Designing a minibinder against a DsrE family protein

The target is a DsrE family protein from Desulfonatronospira. Its site lies mostly on helices, with a little help from loops.

Target sequence: MKEVTVLIRDPEQQYEGLRTSLGLLLHATGVNMVMLDHEIAQLDEAFEDNMGFLDEMEGERYSNNQANVDKYEFKPIDKEGIYELVKKSDIVIPF

Starting binder, 73 residues: GKSLIERLIEVLKEIESDPSKEEEFIDLIGEAIEKGEGYKAMKEVKKVYQSMEEPSEAVTEAANLALDLVLNQ

Modelled complex:
Amino acid sequence: MKEVTVLIRDPEQQYEGLRTSLGLLLHATGVNMVMLDHEIAQLDEAFEDNMGFLDEMEGERYSNNQANVDKYEFKPIDKEGIYELVKKSDIVIPF
Amino acid sequence: GKSLIERLIEVLKEIESDPSKEEEFIDLIGEAIEKGEGYKAMKEVKKVYQSMEEPSEAVTEAANLALDLVLNQ
């Protein structure tokens, strides 16, 4: 398993999407987590800790929602950027 | 002596030839977690695991268990 993009659109699945992204880090050579449309709905200590772990393990996290970029340090991404991530990925996992 | 993380990496590699070393490896991961070094240890485990050409099932299982422990700390 080489490059994986995790697309998270459902706000109720944001934590599960983050946990899945973390679980892929051991086997994938690259993990791109994309938080789509919605700001993080329930930011708690566990969510913050797990984002930190993703960063430490050199996973990438992007969002097309400006609040996520401004408040939580997600990298900005637009539709063209998302398309390019999906295109280069060996596996795409939706939430 | 060797650091905790250096010993972790050494024991992980030893599992390839001696699967019983898994217990020692997991104990060392637990120690790293208690010291607040779980994420750092797991980063190094990932590097070593991904550098292996064909890791055994025992090595793969040990690496997966370590990740589970760190994720649930």

The target's site combines nonpolar residues, including L22, L25, L26, F53 and M57, with polar ones such as R19, H27, D49, N50 and E56. The binder meets it with helices 3 and 4, and all mutations are in the binder. Every structure and binding outcome here is computed rather than measured.

1. Problem: Does K43→I/L71→F help or harm binding? Solution: It harms predicted binding severely. In the starting design, binder K43 on helix 3 touches target E56 and forms a salt bridge with E58, while binder L71 on helix 4 rests against target L22 and F53. The variant cannot be placed reliably on the target, and neither mutation can be blamed alone.

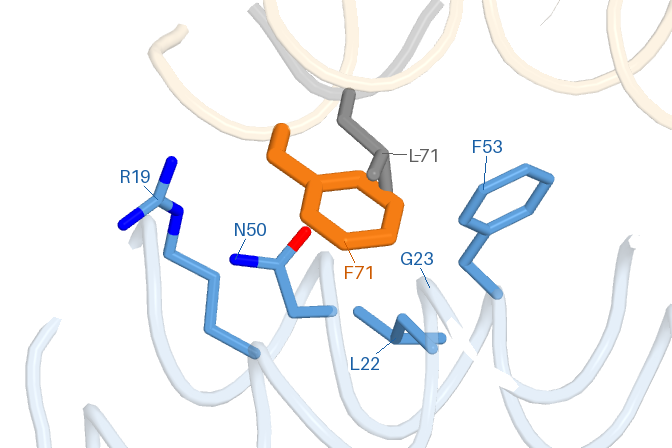
L71→F near target R19, L22, G23, N50 and F53, with the old side chain gray, the new one orange and target residues blue. Each close-up shows one of several predicted models, with close polar atoms joined by dashes; the description keeps to bonds found in a majority of the models.

2. Problem: Is Y49→L tolerated without loss of affinity? Solution: Yes, and predicted affinity even improves, making this the current lead. On helix 3, tyrosine touches target L26 and H27, whereas leucine touches only L26. Among other shifts, binder M42 trades target M57 for L26. A smaller nonpolar side chain may let the helix settle better around that leucine.

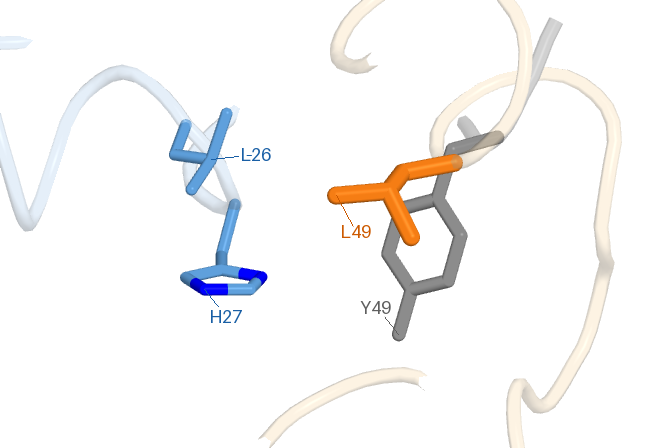
Y49→L with target L26 and H27.

3. Problem: Does Y39→R/K46→H make the binder stick better? Solution: No, modelled binding is far worse. Both sit on helix 3. Arginine keeps contact with target D49 and F53 but exchanges a hydrogen bond to N50 for one to the D49 backbone. Histidine retains lysine's bond to the target L25 backbone and touches M57. These contacts do not explain the loss.

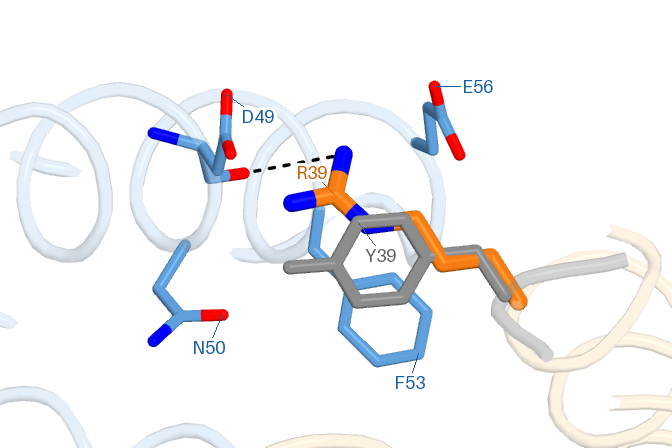
Y39→R with target D49, N50, F53 and E56.

4. Problem: Does L71→I help or harm? Solution: It helps predicted binding and is carried forward. Isoleucine keeps leucine's contacts with target R19 and L22 and adds N50, while its backbone hydrogen-bonds to target Y15 and N50. Branching closer to the backbone may seat this end of helix 4 better, although binder N72 loses its bond to target R19.

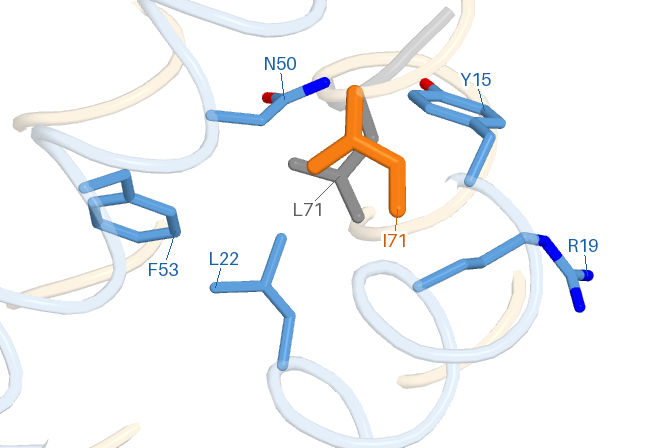
L71→I with target Y15, R19, L22, N50 and F53.

5. Problem: Can the binder take I71→T without losing affinity? Solution: No, predicted affinity falls. Threonine preserves the backbone bonds but no longer lies against target R19 and L22. It branches like isoleucine, so the missing ingredient is probably nonpolar bulk.

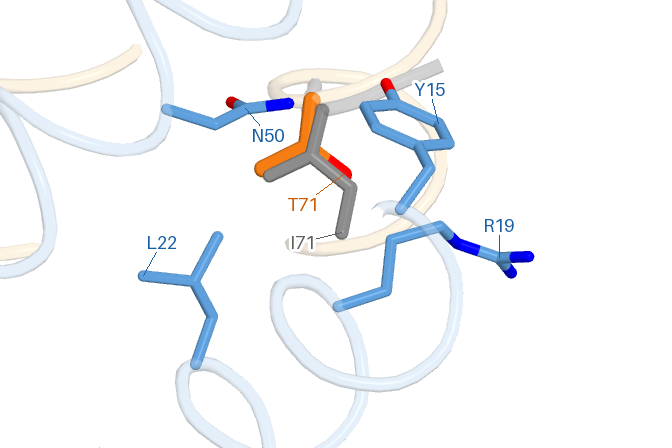
I71→T with target Y15, R19, L22 and N50.

6. Problem: Does D68→L tighten the binder's hold? Solution: No, computed binding is much weaker. Aspartate on helix 4 forms a salt bridge with target R19, which leucine only grazes. Losing that charge pairing is the likely cost.

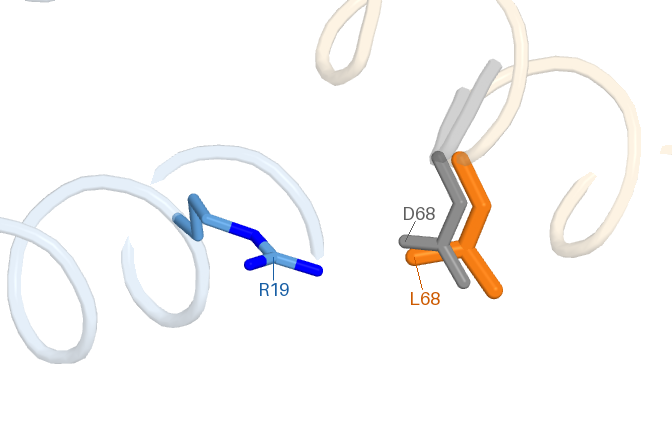
D68→L with target R19.

7. Problem: Is Y39→W a help or a hindrance? Solution: A large hindrance to predicted binding. Tyrosine touches target D49 and F53 and hydrogen-bonds to N50, while tryptophan keeps only F53. Binder I71 also loses its hold on target N50, suggesting that the larger ring disturbs this polar patch.

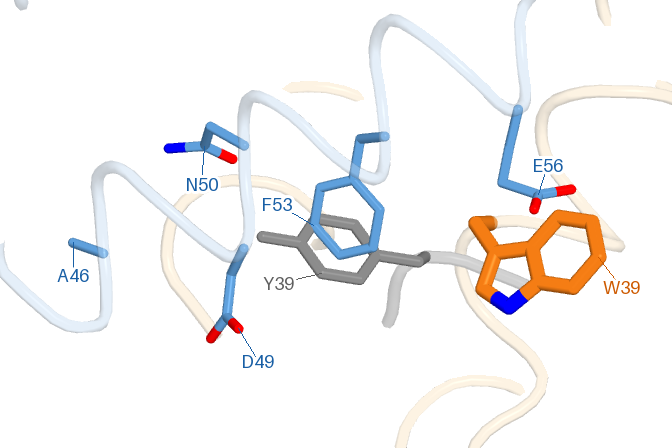
Y39→W with target A46, D49, N50, F53 and E56.

8. Problem: Is E6→D tolerated? Solution: Yes, with predicted affinity about unchanged, and the current lead stays. Neither side chain makes a lasting target contact from helix 1, which probably explains the indifference.

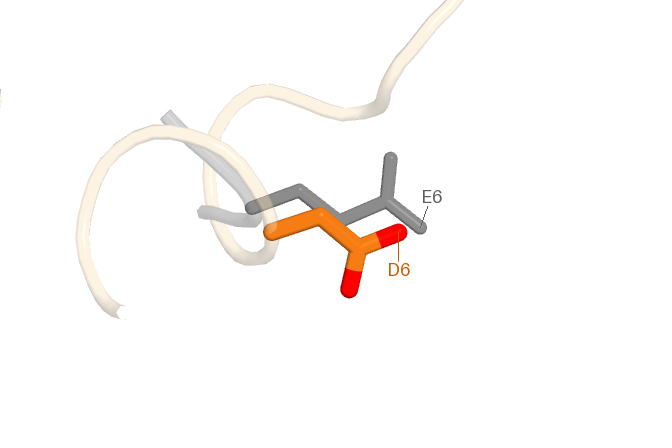
E6→D, with no target residue close enough to draw.

9. Problem: Does A63→M/I71→V improve binding? Solution: No, it is predicted to worsen it. On helix 4, methionine rests against target L26, which alanine hardly reaches, but valine gives up target R19 and L22. The echo of threonine points toward the shorter side chain at binder position 71, though this trial cannot separate the mutations.

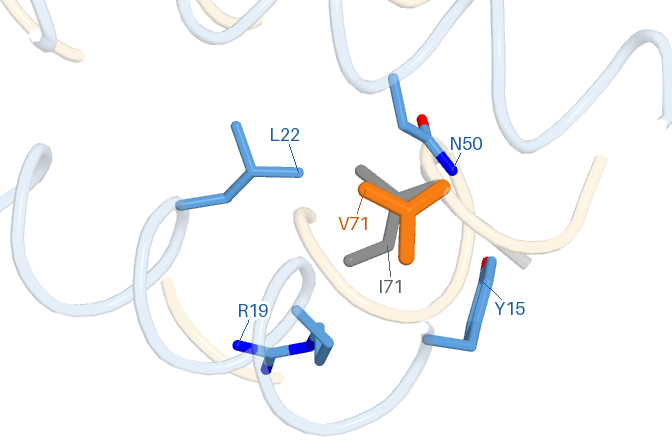
I71→V with target Y15, R19, L22 and N50.

10. Problem: Does K43→R/D68→E help or harm? Solution: Neither, really, in the prediction, so the pair is not kept. Arginine replaces lysine's contact with target F53 by a salt bridge to E56. Glutamate preserves the bridge to target R19, consistent with negative charge being what matters at binder position 68.

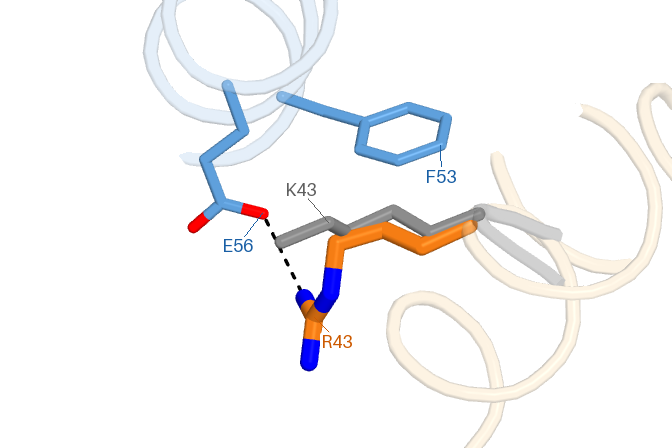
K43→R with target F53 and E56.

11. Problem: Does affinity survive N64→P intact? Solution: No, modelled affinity drops. Asparagine hydrogen-bonds to target H27, while proline merely brushes L26, and binder M42 loses contact with that leucine. Proline also lacks a backbone amide hydrogen and may distort helix 4.

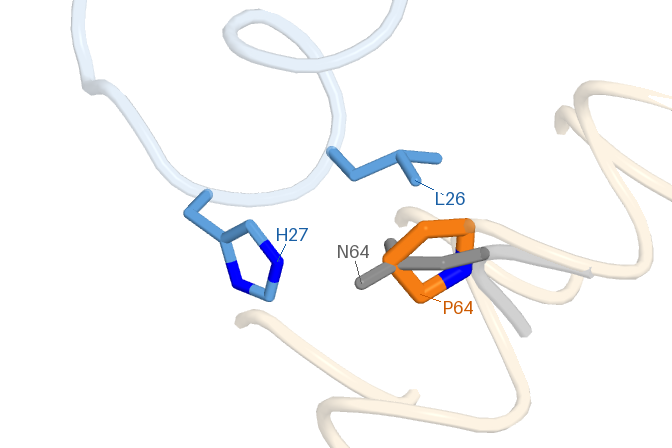
N64→P with target L26 and H27.

12. Problem: Does K46→Y/L49→W make the binder stick better? Solution: No, predicted binding is far worse. In the current lead, K46 lies against target L25, L26 and M57 and bonds to the L25 backbone, while binder L49 also touches target L26. No dependable bound arrangement emerges for the variant. The large rings may crowd this patch, singly or together.

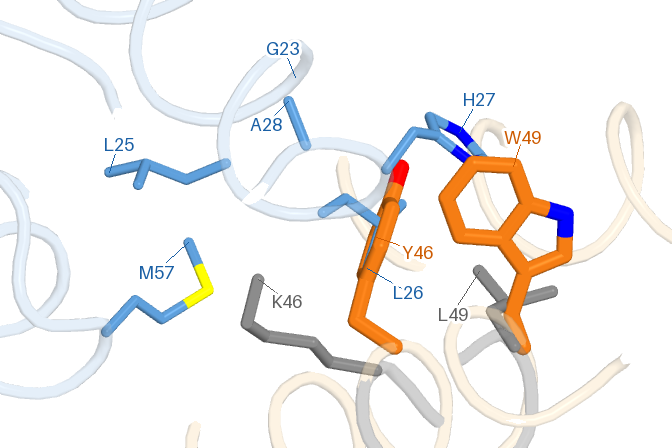
K46→Y/L49→W laid onto the earlier design's pose, with target G23, L25, L26, H27, A28 and M57.

13. Problem: Does I71→W help or hurt? Solution: It hurts predicted binding greatly. Isoleucine fits against target R19, L22 and N50, whereas the tryptophan variant's position on the target is uncertain. Alongside threonine and valine, this suggests a spot with a narrow size preference.

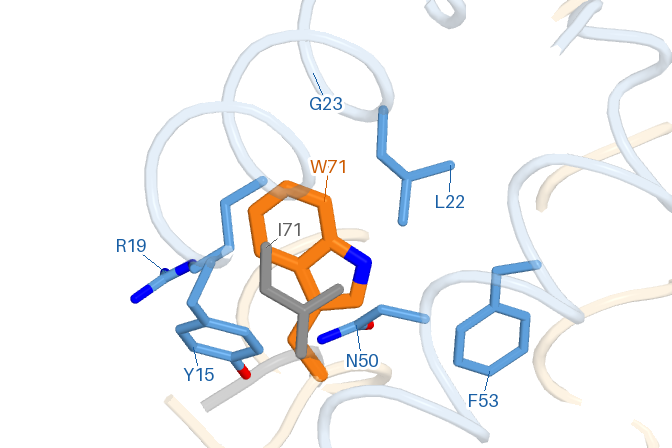
I71→W with target Y15, R19, L22, G23, N50 and F53.

14. Problem: Is Q50→H/E53→K tolerated without loss of affinity? Solution: Yes, computed affinity even rises, and both mutations join the current lead. Histidine on helix 3 hydrogen-bonds to the target L26 backbone, where glutamine has no steady partner. Binder position 53, in a loop, has no lasting contact before or after. Binder I71 gains target F53, and binder K46 moves its bond from the backbone of target L25 to that of M57. The histidine bond may contribute, but so may the charge reversal.

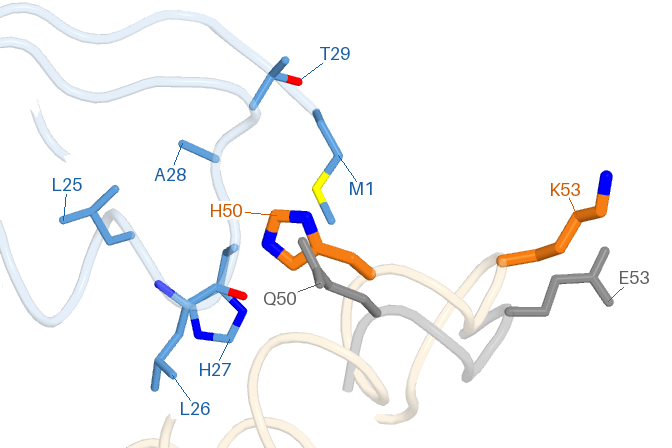
Q50→H/E53→K with target M1, L25, L26, H27, A28 and T29.

15. Problem: Does Y39→K strengthen binding? Solution: Yes, predicted binding improves, and the mutation is kept. Lysine gives up the hydrogen bond to target N50 but forms a salt bridge with D49 and bonds to its backbone, still lying against F53. Binder V70 also reaches target F53. A flexible stem with a positive tip seems to suit this acid beside an aromatic ring.

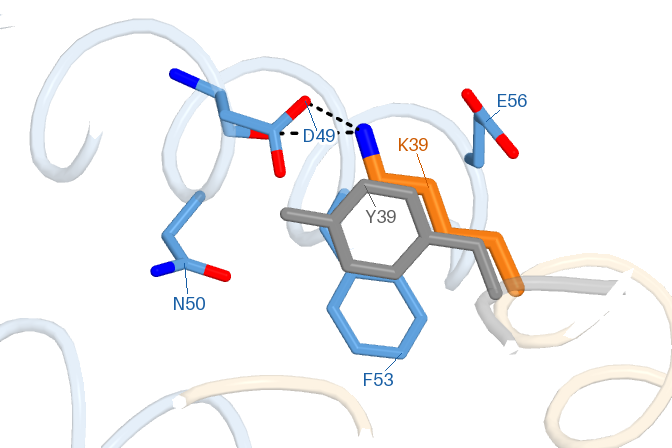
Y39→K with target D49, N50, F53 and E56.

16. Problem: Does T60→L help or harm? Solution: It harms modelled binding. Leucine on helix 4 presses against target H27, which threonine scarcely meets, but binder N64 loses its hydrogen bond to that histidine. The added packing apparently fails to repay the lost bond.

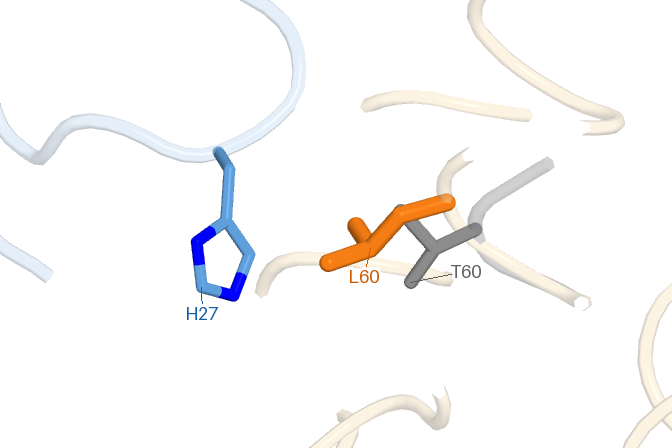
T60→L with target H27.

17. Problem: Is K39→R tolerated? Solution: Yes, with expected affinity roughly unchanged, so lysine stays. Arginine keeps the bond to the target D49 backbone and the contact with F53, while the salt bridge moves to target E56. This hints that K46→H drives the loss in trial 3, although the surrounding sequence differs.

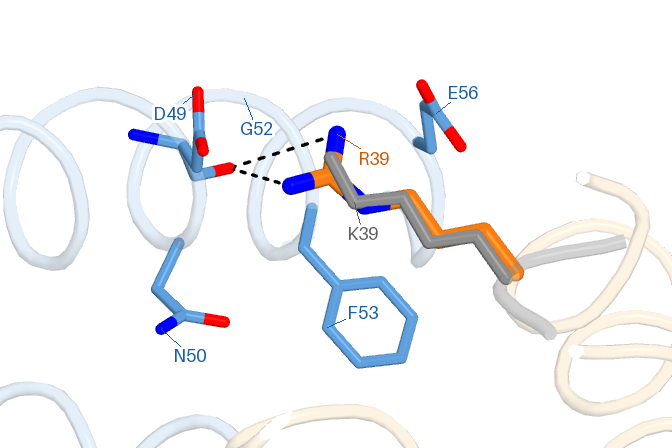
K39→R with target D49, N50, G52, F53 and E56.

The best design comes from trial 15 and carries Y39→K/Y49→L/Q50→H/E53→K/L71→I. It is predicted to bind far better than the start, with a confidently modelled interface.

Final sequence: GKSLIERLIEVLKEIESDPSKEEEFIDLIGEAIEKGEGKKAMKEVKKVLHSMKEPSEAVTEAANLALDLVINQ

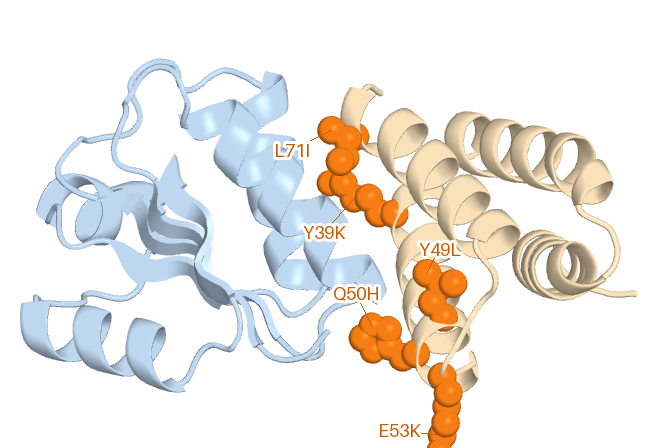
The final complex, with the target pale blue, the binder pale orange and side chains that differ from the start as orange spheres.

The predictions favor a binder that covers target L26 and F53 with moderately sized nonpolar side chains, here M42, L49, L67 and V70. At binder position 71, isoleucine does best against target R19, L22 and F53, and designs with smaller or aromatic replacements fare worse.

Around that core, they favor lysine or arginine at binder position 39, near target D49 and E56, and an acid at binder position 68, facing target R19. They also favor keeping binder N64 bonded to target H27, and the best design uses K46 and H50 to bond to the target's backbone. They argue against tryptophan at binder positions 39 and 71, large rings at 46 and 49 together, proline at 64, and added bulk at 60 that costs a neighboring hydrogen bond.